Let's begin with a phenylalanine near the end of the target's chain, an aromatic ring that side chains from across the binder's sheet gather around. Our target is an HTH LytTR-type domain-containing protein from Bacteroidota, possibly just one domain of it, and our binder is a 70-residue minibinder. Every structure and outcome here is a computed prediction, with no measured affinity behind it.

Here is the target: MIDLNGKIYIQSEDEKIIQIEEIKNIVYLEADNRKTKVYCFNGNQYLINKCLSYIEERITNKNFFKIHKSFIINVDYLKSVNYKGEKNVVLENDIKIQIACRKYPEFKRFLKEKFSFFQ

And here is the starting design: MSIKKNLTKEELRQLKKTYPYVYIVENSGNLQLSLMLEDKDGNVKFQRVKAKSEERLEKLSKEVEKVWNE

Predicted starting complex, target first:
């Protein structure tokens, strides 16, 4: 996987095909054993033969946040964040993802740093 | 992605009733205003609006500021 000029280059499992996707189209990433599933807003899905932590270290886009051990989200696709009871986010494709307890303070800070406060 | 083309002053006032706190990001490159709306419990709703021009973007941003300063 290579992040270059806002595009991600994904080598398929047969190693002969390189798939190209724009990073801005990625809604979220999900751990799948030692691989990573990529879910795009346009409906495209990819499987990267690298674990989620490997992807996390290589994504340069500042809108991605590892909200759970199994999930990295793109906050440009956040629809809502629920802090009441079971803490979760809802993404624009209506997928609900739990916020890991240890990530909660960091996630709040991450969001507030990206948005200017006005009251 | 559900991006609105317009938010009226009345729609903003309705949002303020539920979400007394607002955080704003202007992205002039794609003519987008992103609102992070926070309720009393800290729950967040995101509202995104795409403007036709930078002038419209600035006007909408100022309108949001006016509504939340009422």
């Amino acid at each position: 996987m290579i992040d270059l000029n806002g595009k991600i280059y994904i080598q398929s499992e047969d190693e002969k095909i390189i798939q190209i996707e724009e990073i801005k189209n990625i809604v979220y990433l999900e751990a799948d054993n030692r691989k990573t599933k990529v879910y795009c807003f346009n409906g495209n899905q990819y499987l990267i033969n690298k674990c989620l932590s490997y992807i996390e270290e290589r994504i340069t886009n500042k809108n991605f946040f590892k909200i759970h051990k199994s999930f990295i989200i793109n906050v440009d696709y956040l629809k809502s964040v629920n802090y009441k009871g079971e803490k979760n986010v809802v993404l624009e494709n209506d997928i609900k993802i739990q916020i890991a307890c240890r990530k909660y303070p960091e996630f709040k800070r991450f969001l507030k740093e990206k948005f200017s406060f006005f009251q | 992605m559900s991006i609105k083309k317009n938010l009226t002053k009345e729609e903003l006032r309705q949002l303020k009733k539920t979400y007394p706190y607002v955080y704003i990001v202007e992205n002039s490159g794609n003519l987008q205003l992103s609102l992070m709306l926070e309720d009393k419990d800290g729950n967040v709703k995101f509202q995104r609006v795409k403007a036709k021009s930078e002038e419209r973007l600035e006007k909408l941003s100022k309108e949001v500021e006016k509504v939340w300063n009422e």

That ring is the target's Phe115. Beside it, the binder's first strand makes backbone hydrogen bonds with target Ser116 and Phe118. The second strand lies against Phe115, and the third pairs with the target strand carrying Lys79 and Val81. The binder's second helix reaches target Phe118, while its N-terminus rests near target Glu92.

Each trial makes a few swaps in the working design, meaning the best one so far, and is judged against it.

## Trial 1: M1Q/F46Y

M1Q/F46Y is predicted to impair binding. The binder's N-terminal Met1 rests against target Phe41, Tyr77 and Glu92, and its Phe46, on the third strand, nestles among target Leu78, Lys79, Leu111 and Phe115. Both swaps add polarity to a hydrophobic contact, which may be the cost. The variant cannot be placed reliably, so we have no new contacts to read, and we keep the starting design.

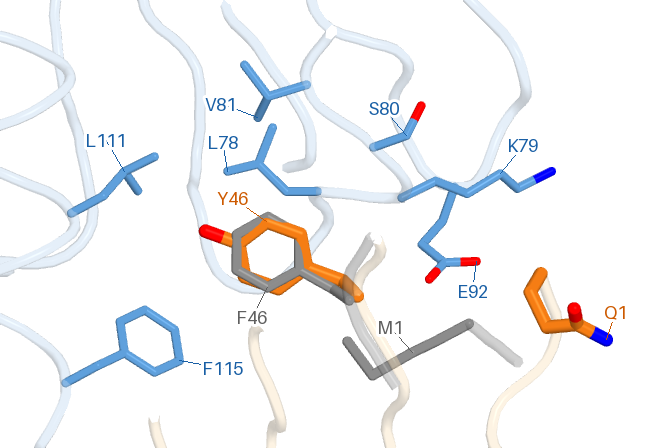
F46Y and M1Q, with old side chains in gray, new ones in orange, and target residues including Leu78, Glu92 and Phe115 in blue. The close-ups each come from a single predicted structure, whose polar contacts are dashed; the text follows the consensus of the predictions, so the two can differ.

## Trial 2: M36I/R48H/E65K

With M36I/R48H/E65K, the prediction is impaired binding. Binder Met36, on the second strand, lies against target Leu111, Lys112 and Phe115, and the second helix's Glu65 meets target Phe118. On the third strand, Arg48 hydrogen-bonds to the target backbone at Val75, Asp76 and Leu78 and forms a salt bridge with Glu92. Histidine probably cannot span that network, though the new pose is too uncertain to tell.

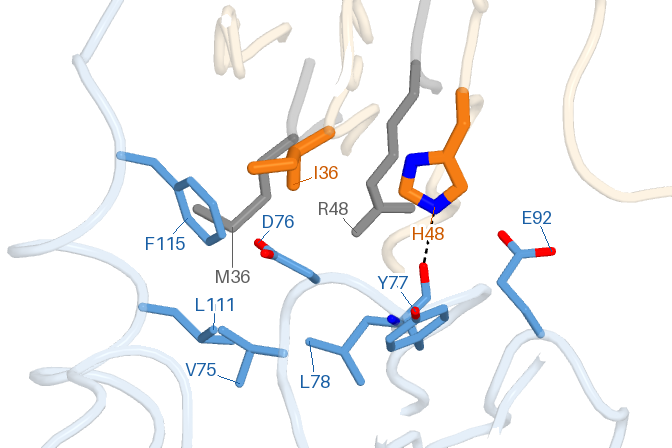
R48H and M36I near target Asp76, Leu78, Glu92 and Phe115.

## Trial 3: K45E/F46D/R48I

K45E/F46D/R48I, all on the third strand, is expected to impair binding. Binder Lys45 only grazes target Lys79 and Ser80. The other swaps look more disruptive: aspartate brings charge to a hydrophobic patch, and isoleucine's side chain cannot hydrogen-bond. With no dependable pose, that remains an inference.

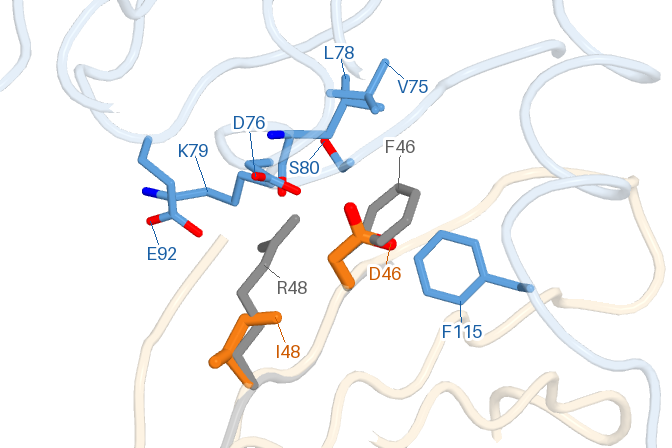
F46D and R48I, laid onto the earlier design's pose, beside target Asp76, Leu78, Glu92 and Phe115.

## Trial 4: I24V/V25H/R48Y

I24V/V25H/R48Y leaves predicted binding about the same. On the binder's first strand, Val24 keeps the backbone bond to target Ser116 and adds contact with Phe118, while His25 stays against target Phe115 and bonds to the backbone of Lys114. Binder Tyr48 gives up the salt bridge and the Val75 bond, yet still hydrogen-bonds to the target backbone at Asp76 and Leu78. Gains and losses may be cancelling. None of these swaps is carried forward from here.

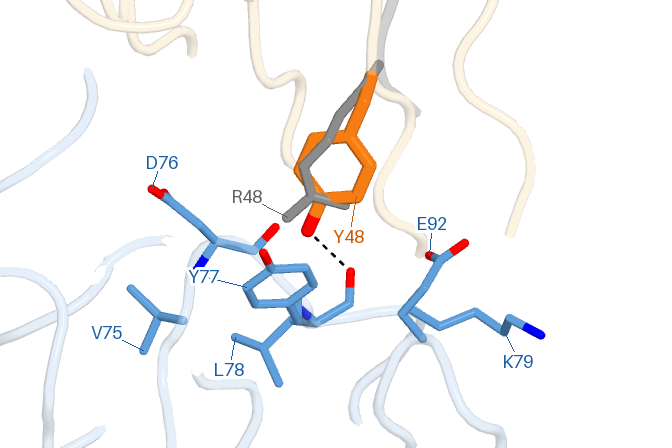
R48Y with target Val75, Asp76, Leu78 and Glu92.

## Trial 5: I24V/V44L

I24V/V44L is predicted to improve binding greatly. On the binder's third strand, Leu44 keeps valine's backbone pairing and packing with target Val81, and its longer side chain also reaches Tyr83. Binder Val24 again picks up target Phe118. Elsewhere, binder Tyr21 meets target Phe117, and Phe46 trades target Leu111 for Val81.

Burying more hydrophobic surface with leucine is an attractive explanation, since I24V also appeared in the previous, neutral trial, but neither swap is tested alone. Both enter the working design.

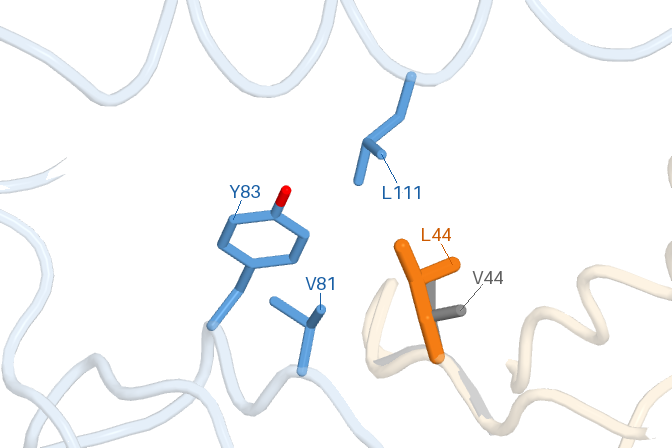
V44L among target Val81, Tyr83 and Leu111.

## Trial 6: L35I/N43Q/F46M

For L35I/N43Q/F46M, modelled binding is severely impaired. Binder position 35, on the second strand, loses a faint touch with target Phe115. Asn43, on the third, hydrogen-bonds to the target backbone at Tyr83 and Lys84; glutamine keeps the Tyr83 bond but exchanges the other for one to Asn82. Binder Met46 loses target Val81, and the first strand's backbone bond to target Phe118 disappears. Even these conservative changes seem to disturb the fit across the sheet.

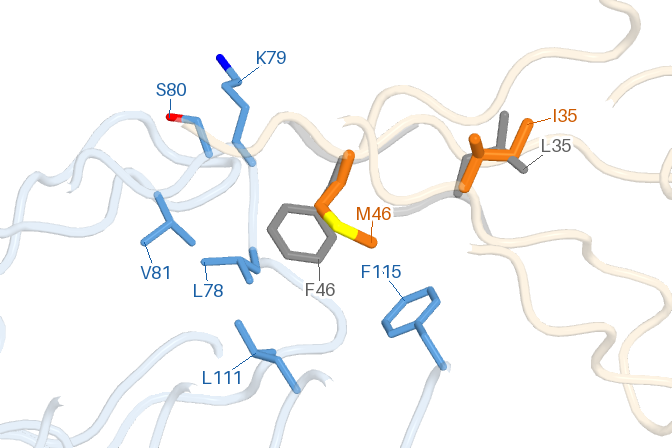
F46M and L35I beside target Leu78, Val81 and Phe115.

## Trial 7: N43L/R48K

N43L/R48K is expected to impair binding sharply. No reliable pose emerges, so consider what the binder gives up. Leucine lacks the amide with which Asn43 grips the target backbone. Lysine preserves Arg48's charge, but lacks the broad guanidinium group that donates hydrogen bonds in several directions. Either loss could matter.

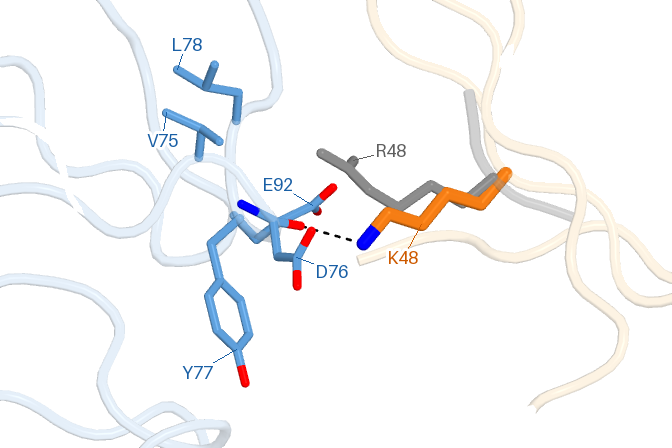
R48K facing target Val75, Asp76, Leu78 and Glu92.

## Trial 8: F46T/E65D

Next comes F46T/E65D, predicted to impair binding heavily. Both binder side chains shrink. Threonine suits a strand, but probably cannot fill the space among target Leu78, Val81 and Phe115, and aspartate may fall short of target Phe118. The modelled complex is too uncertain to confirm either idea.

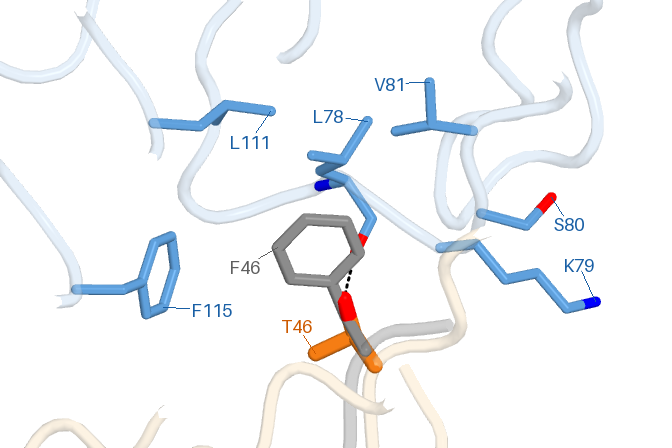
F46T amid target Leu78, Lys79, Val81 and Phe115.

## Trial 9: V24L/R48M/S61Y

V24L/R48M/S61Y greatly impairs computed binding. Binder Leu24 makes the same contacts as valine, and Tyr61, on the second helix, settles against target Phe118, which serine only brushed. Met48, however, holds nothing steadily, and binder Met1 slips off target Phe41 and Tyr77 while gaining a bond to Glu92. The extra aromatic contact apparently cannot make up for losing arginine's polar network.

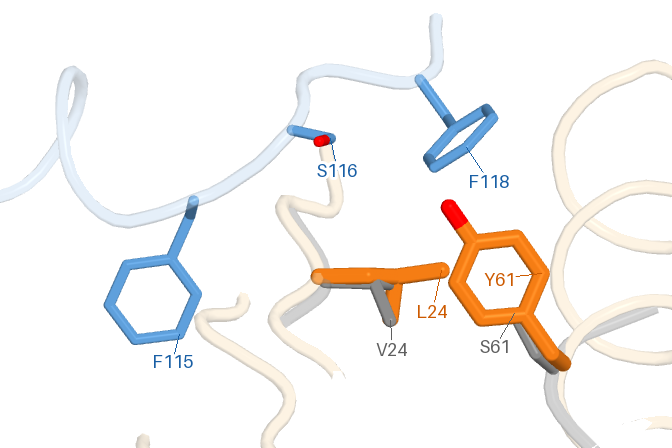
V24L and S61Y next to target Phe115, Ser116 and Phe118.

## Trial 10: R48N/N69I

The prediction for R48N/N69I is that it impairs binding. Neither new residue keeps a lasting contact. Binder Asn69, at the end of the second helix, only skimmed target Gln119, so position 48 is the likelier cause: asparagine is polar but seems too short to reach. The binder's first strand also loses some packing against target Phe117 and Phe118.

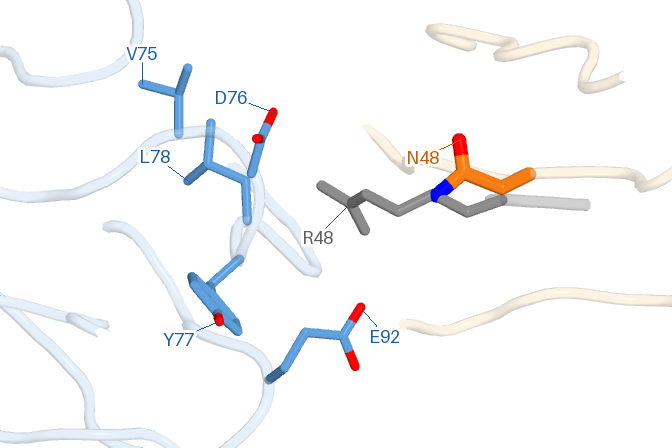
R48N opposite target Val75, Asp76, Leu78 and Glu92.

## Trial 11: E38T/N43T/L44F

E38T/N43T/L44F is predicted to impair binding badly. Threonine removes the charge that binder Glu38, on the second strand, pairs with target Lys112, and another threonine replaces the amide of Asn43. Phenylalanine at 44 may be too bulky beside target Val81 and Tyr83. Lacking a trustworthy pose, we cannot separate these possibilities.

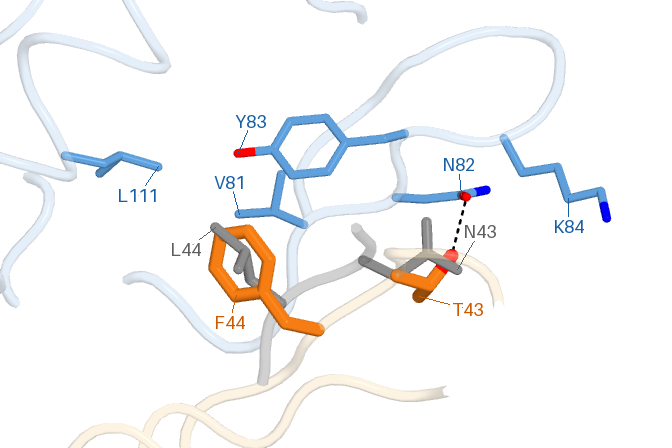
L44F and N43T along target Val81, Asn82, Tyr83 and Lys84.

## Trial 12: D41T/N43L/L44I

With D41T/N43L/L44I, we expect strongly impaired binding. Binder Asp41, in a loop, forms a salt bridge with target Lys84, whose backbone Asn43 also holds. The new side chains can do neither job, and isoleucine branches closer to the backbone than Leu44 does. This end of the interface may loosen, although the variant's placement is unresolved.

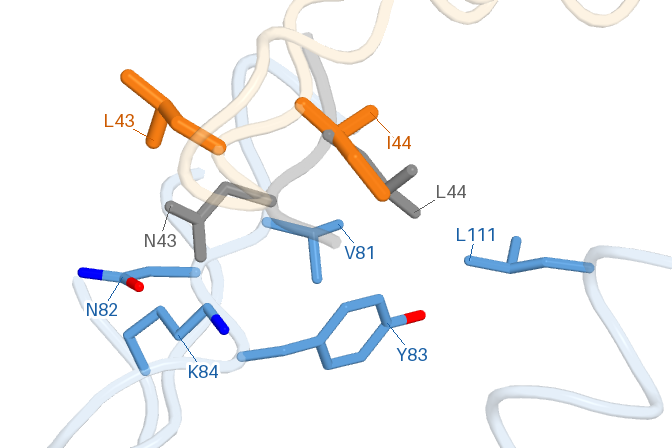
L44I and N43L with target Val81, Tyr83 and Lys84.

## Trial 13: Y21D/R48D

Y21D/R48D is computed to impair binding by a wide margin. The binder's first strand loses the Tyr21 ring that lay against target Phe117. At position 48 the charge reverses close to target Asp76 and Glu92, so repulsion is plausible, but there is no credible pose in which to check.

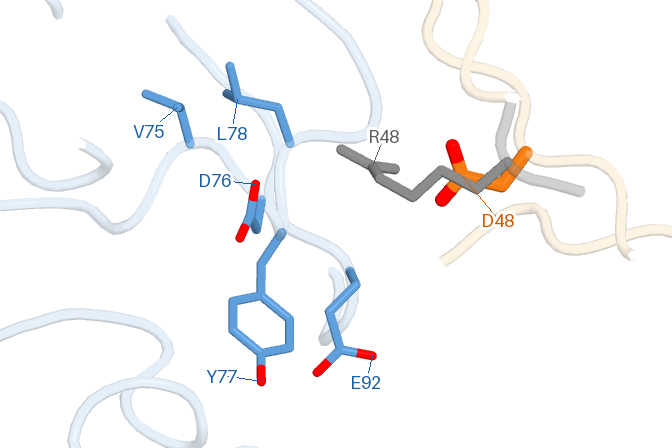
R48D near target Asp76, Leu78 and Glu92.

## Trial 14: K45I/F46Y

K45I/F46Y brings a large predicted impairment of binding. Binder Lys45 hardly engages the target, which turns suspicion toward the hydroxyl added at position 46, among largely hydrophobic target neighbours. Both variants carrying Tyr46 lack a well-defined pose, though each includes another swap.

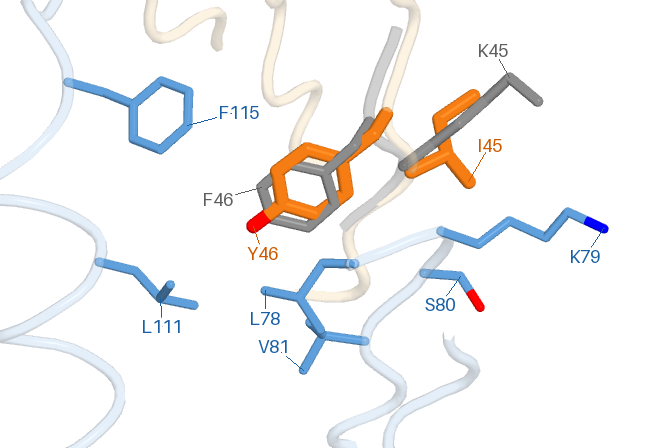
F46Y and K45I beside target Leu78, Lys79, Ser80 and Phe115.

## Trial 15: N43M/S61I/E65Y

Now take N43M/S61I/E65Y, which is predicted to impair binding severely. The helix swaps offer target Phe118 more hydrophobic surface, but the complex is too poorly defined to show whether it is used. Methionine cannot reproduce binder Asn43's hydrogen bonds to the target backbone, which may contribute to the loss.

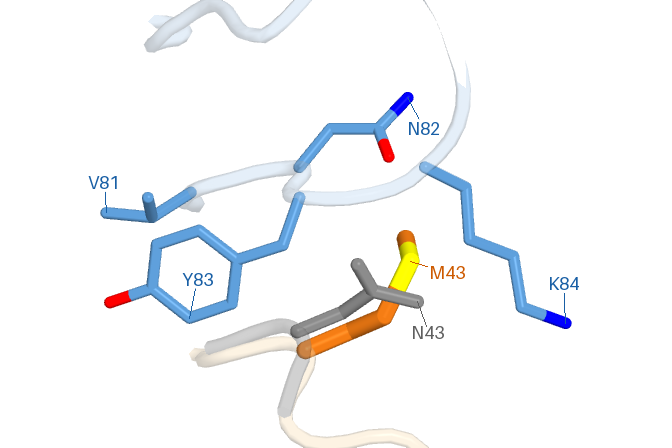
N43M alongside target Asn82, Tyr83 and Lys84.

## Trial 16: S34E/E65K/N69S

S34E/E65K/N69S is expected to impair binding. Binder Ser34, on the second strand, lightly touches target Phe115; glutamate there sits close to target Asp76, where like charges probably repel. Binder Lys65 still leans on target Phe118, while Ser69 loses the slight contact with target Gln119. Binder Val22 also loses its backbone bond and packing with Phe118.

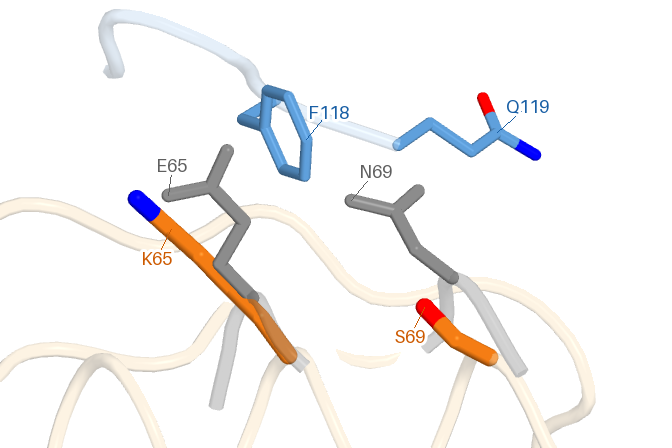
E65K and N69S by target Phe118 and Gln119.

## Trial 17: L35E/F46N

Under L35E/F46N, predicted binding is greatly impaired. Asparagine puts a small polar group where the binder's ring met target Leu78, Val81 and Phe115. Binder Leu35 has little to do with the target, so a charge there might instead unsettle the binder's own fold. No firm pose is available to test either reading.

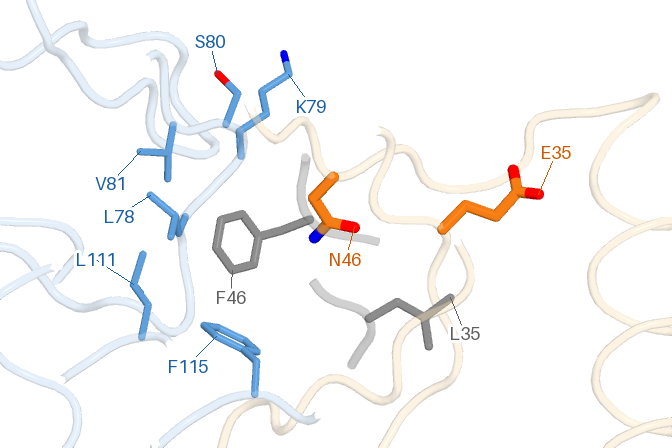
F46N and L35E with target Leu78, Val81 and Phe115.

## Trial 18: Y23A/V25H/S61R

Y23A/V25H/S61R is predicted to improve binding substantially. On the binder's first strand, Ala23 keeps contact with target Phe115 and Phe117 but gives up tyrosine's hydrogen bond to Lys112 and its packing with Lys112 and Ser116. His25 stays on target Phe115 while adding packing against Lys114 and a bond to its backbone. Arg61, like serine, merely brushes target Phe118.

Binder Ser34 closes in on target Phe115, but other contacts go, including binder Val22's backbone bond to target Phe118. The contacts alone don't explain so large a gain. V25H also appeared in a neutral trial, so perhaps it benefits from a smaller neighbour at 23. All three swaps join the working design.

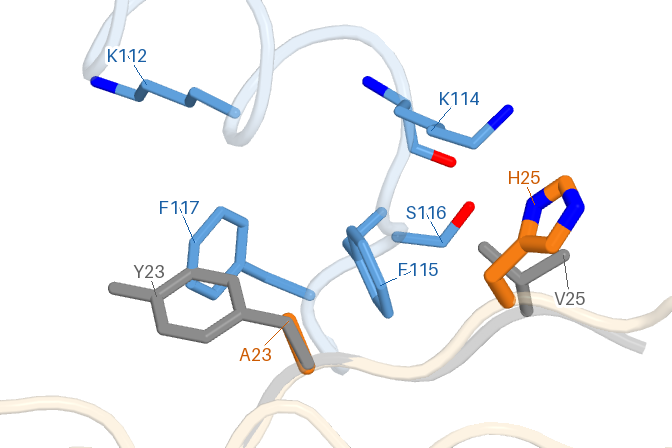
Y23A and V25H against target Lys112, Lys114, Phe115 and Phe117.

## What this target wants

The best design overall is Y23A/I24V/V25H/V44L/S61R, predicted to bind far better than the start.

Here is its sequence: MSIKKNLTKEELRQLKKTYPYVAVHENSGNLQLSLMLEDKDGNLKFQRVKAKSEERLEKLRKEVEKVWNE

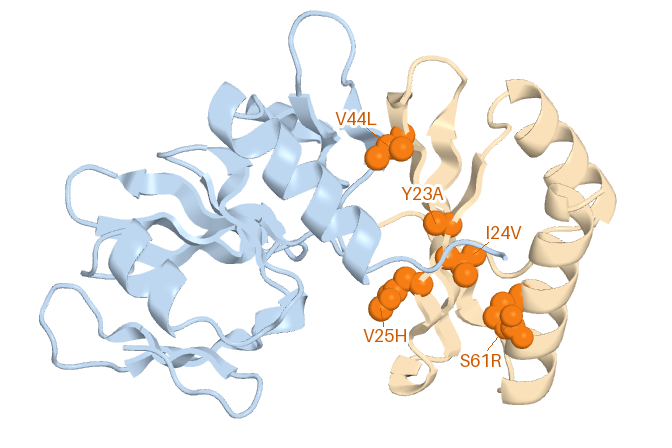
The whole final complex, with the target in pale blue, the binder in pale orange, and side chains that differ from the start as orange spheres.

So what should we take away? Because the swaps always came in groups, the lessons for single positions are inferences. The predictions favor a sheet that pairs its backbone with the target on both sides: binder positions 44 and 46 with target Val81 and Lys79, and binder position 24 with target Ser116.

On the binder's third strand, they favor leucine at 44, reaching target Tyr83, and phenylalanine at 46, among target Leu78, Val81 and Phe115. Flanking these are side chains that hydrogen-bond to the target backbone: Asn43, and Arg48, which also pairs with target Glu92. Tyrosine, which keeps some of those backbone bonds, is the only replacement at 48 seen without a predicted loss.

On the first strand, the favored combination is a small Ala23, a compact Val24 against target Phe118, and a His25 that both packs and hydrogen-bonds at target Lys114. Binder Ser34 and Met36 complete the cover over target Phe115.

The predictions argue against replacing binder Asn43 or Phe46, even with close relatives, against short or purely hydrophobic side chains at 48, and against negative charge near target Asp76. Above all, they discourage trading the binder's hydrogen bonds to the target backbone for extra hydrophobic bulk on the helix.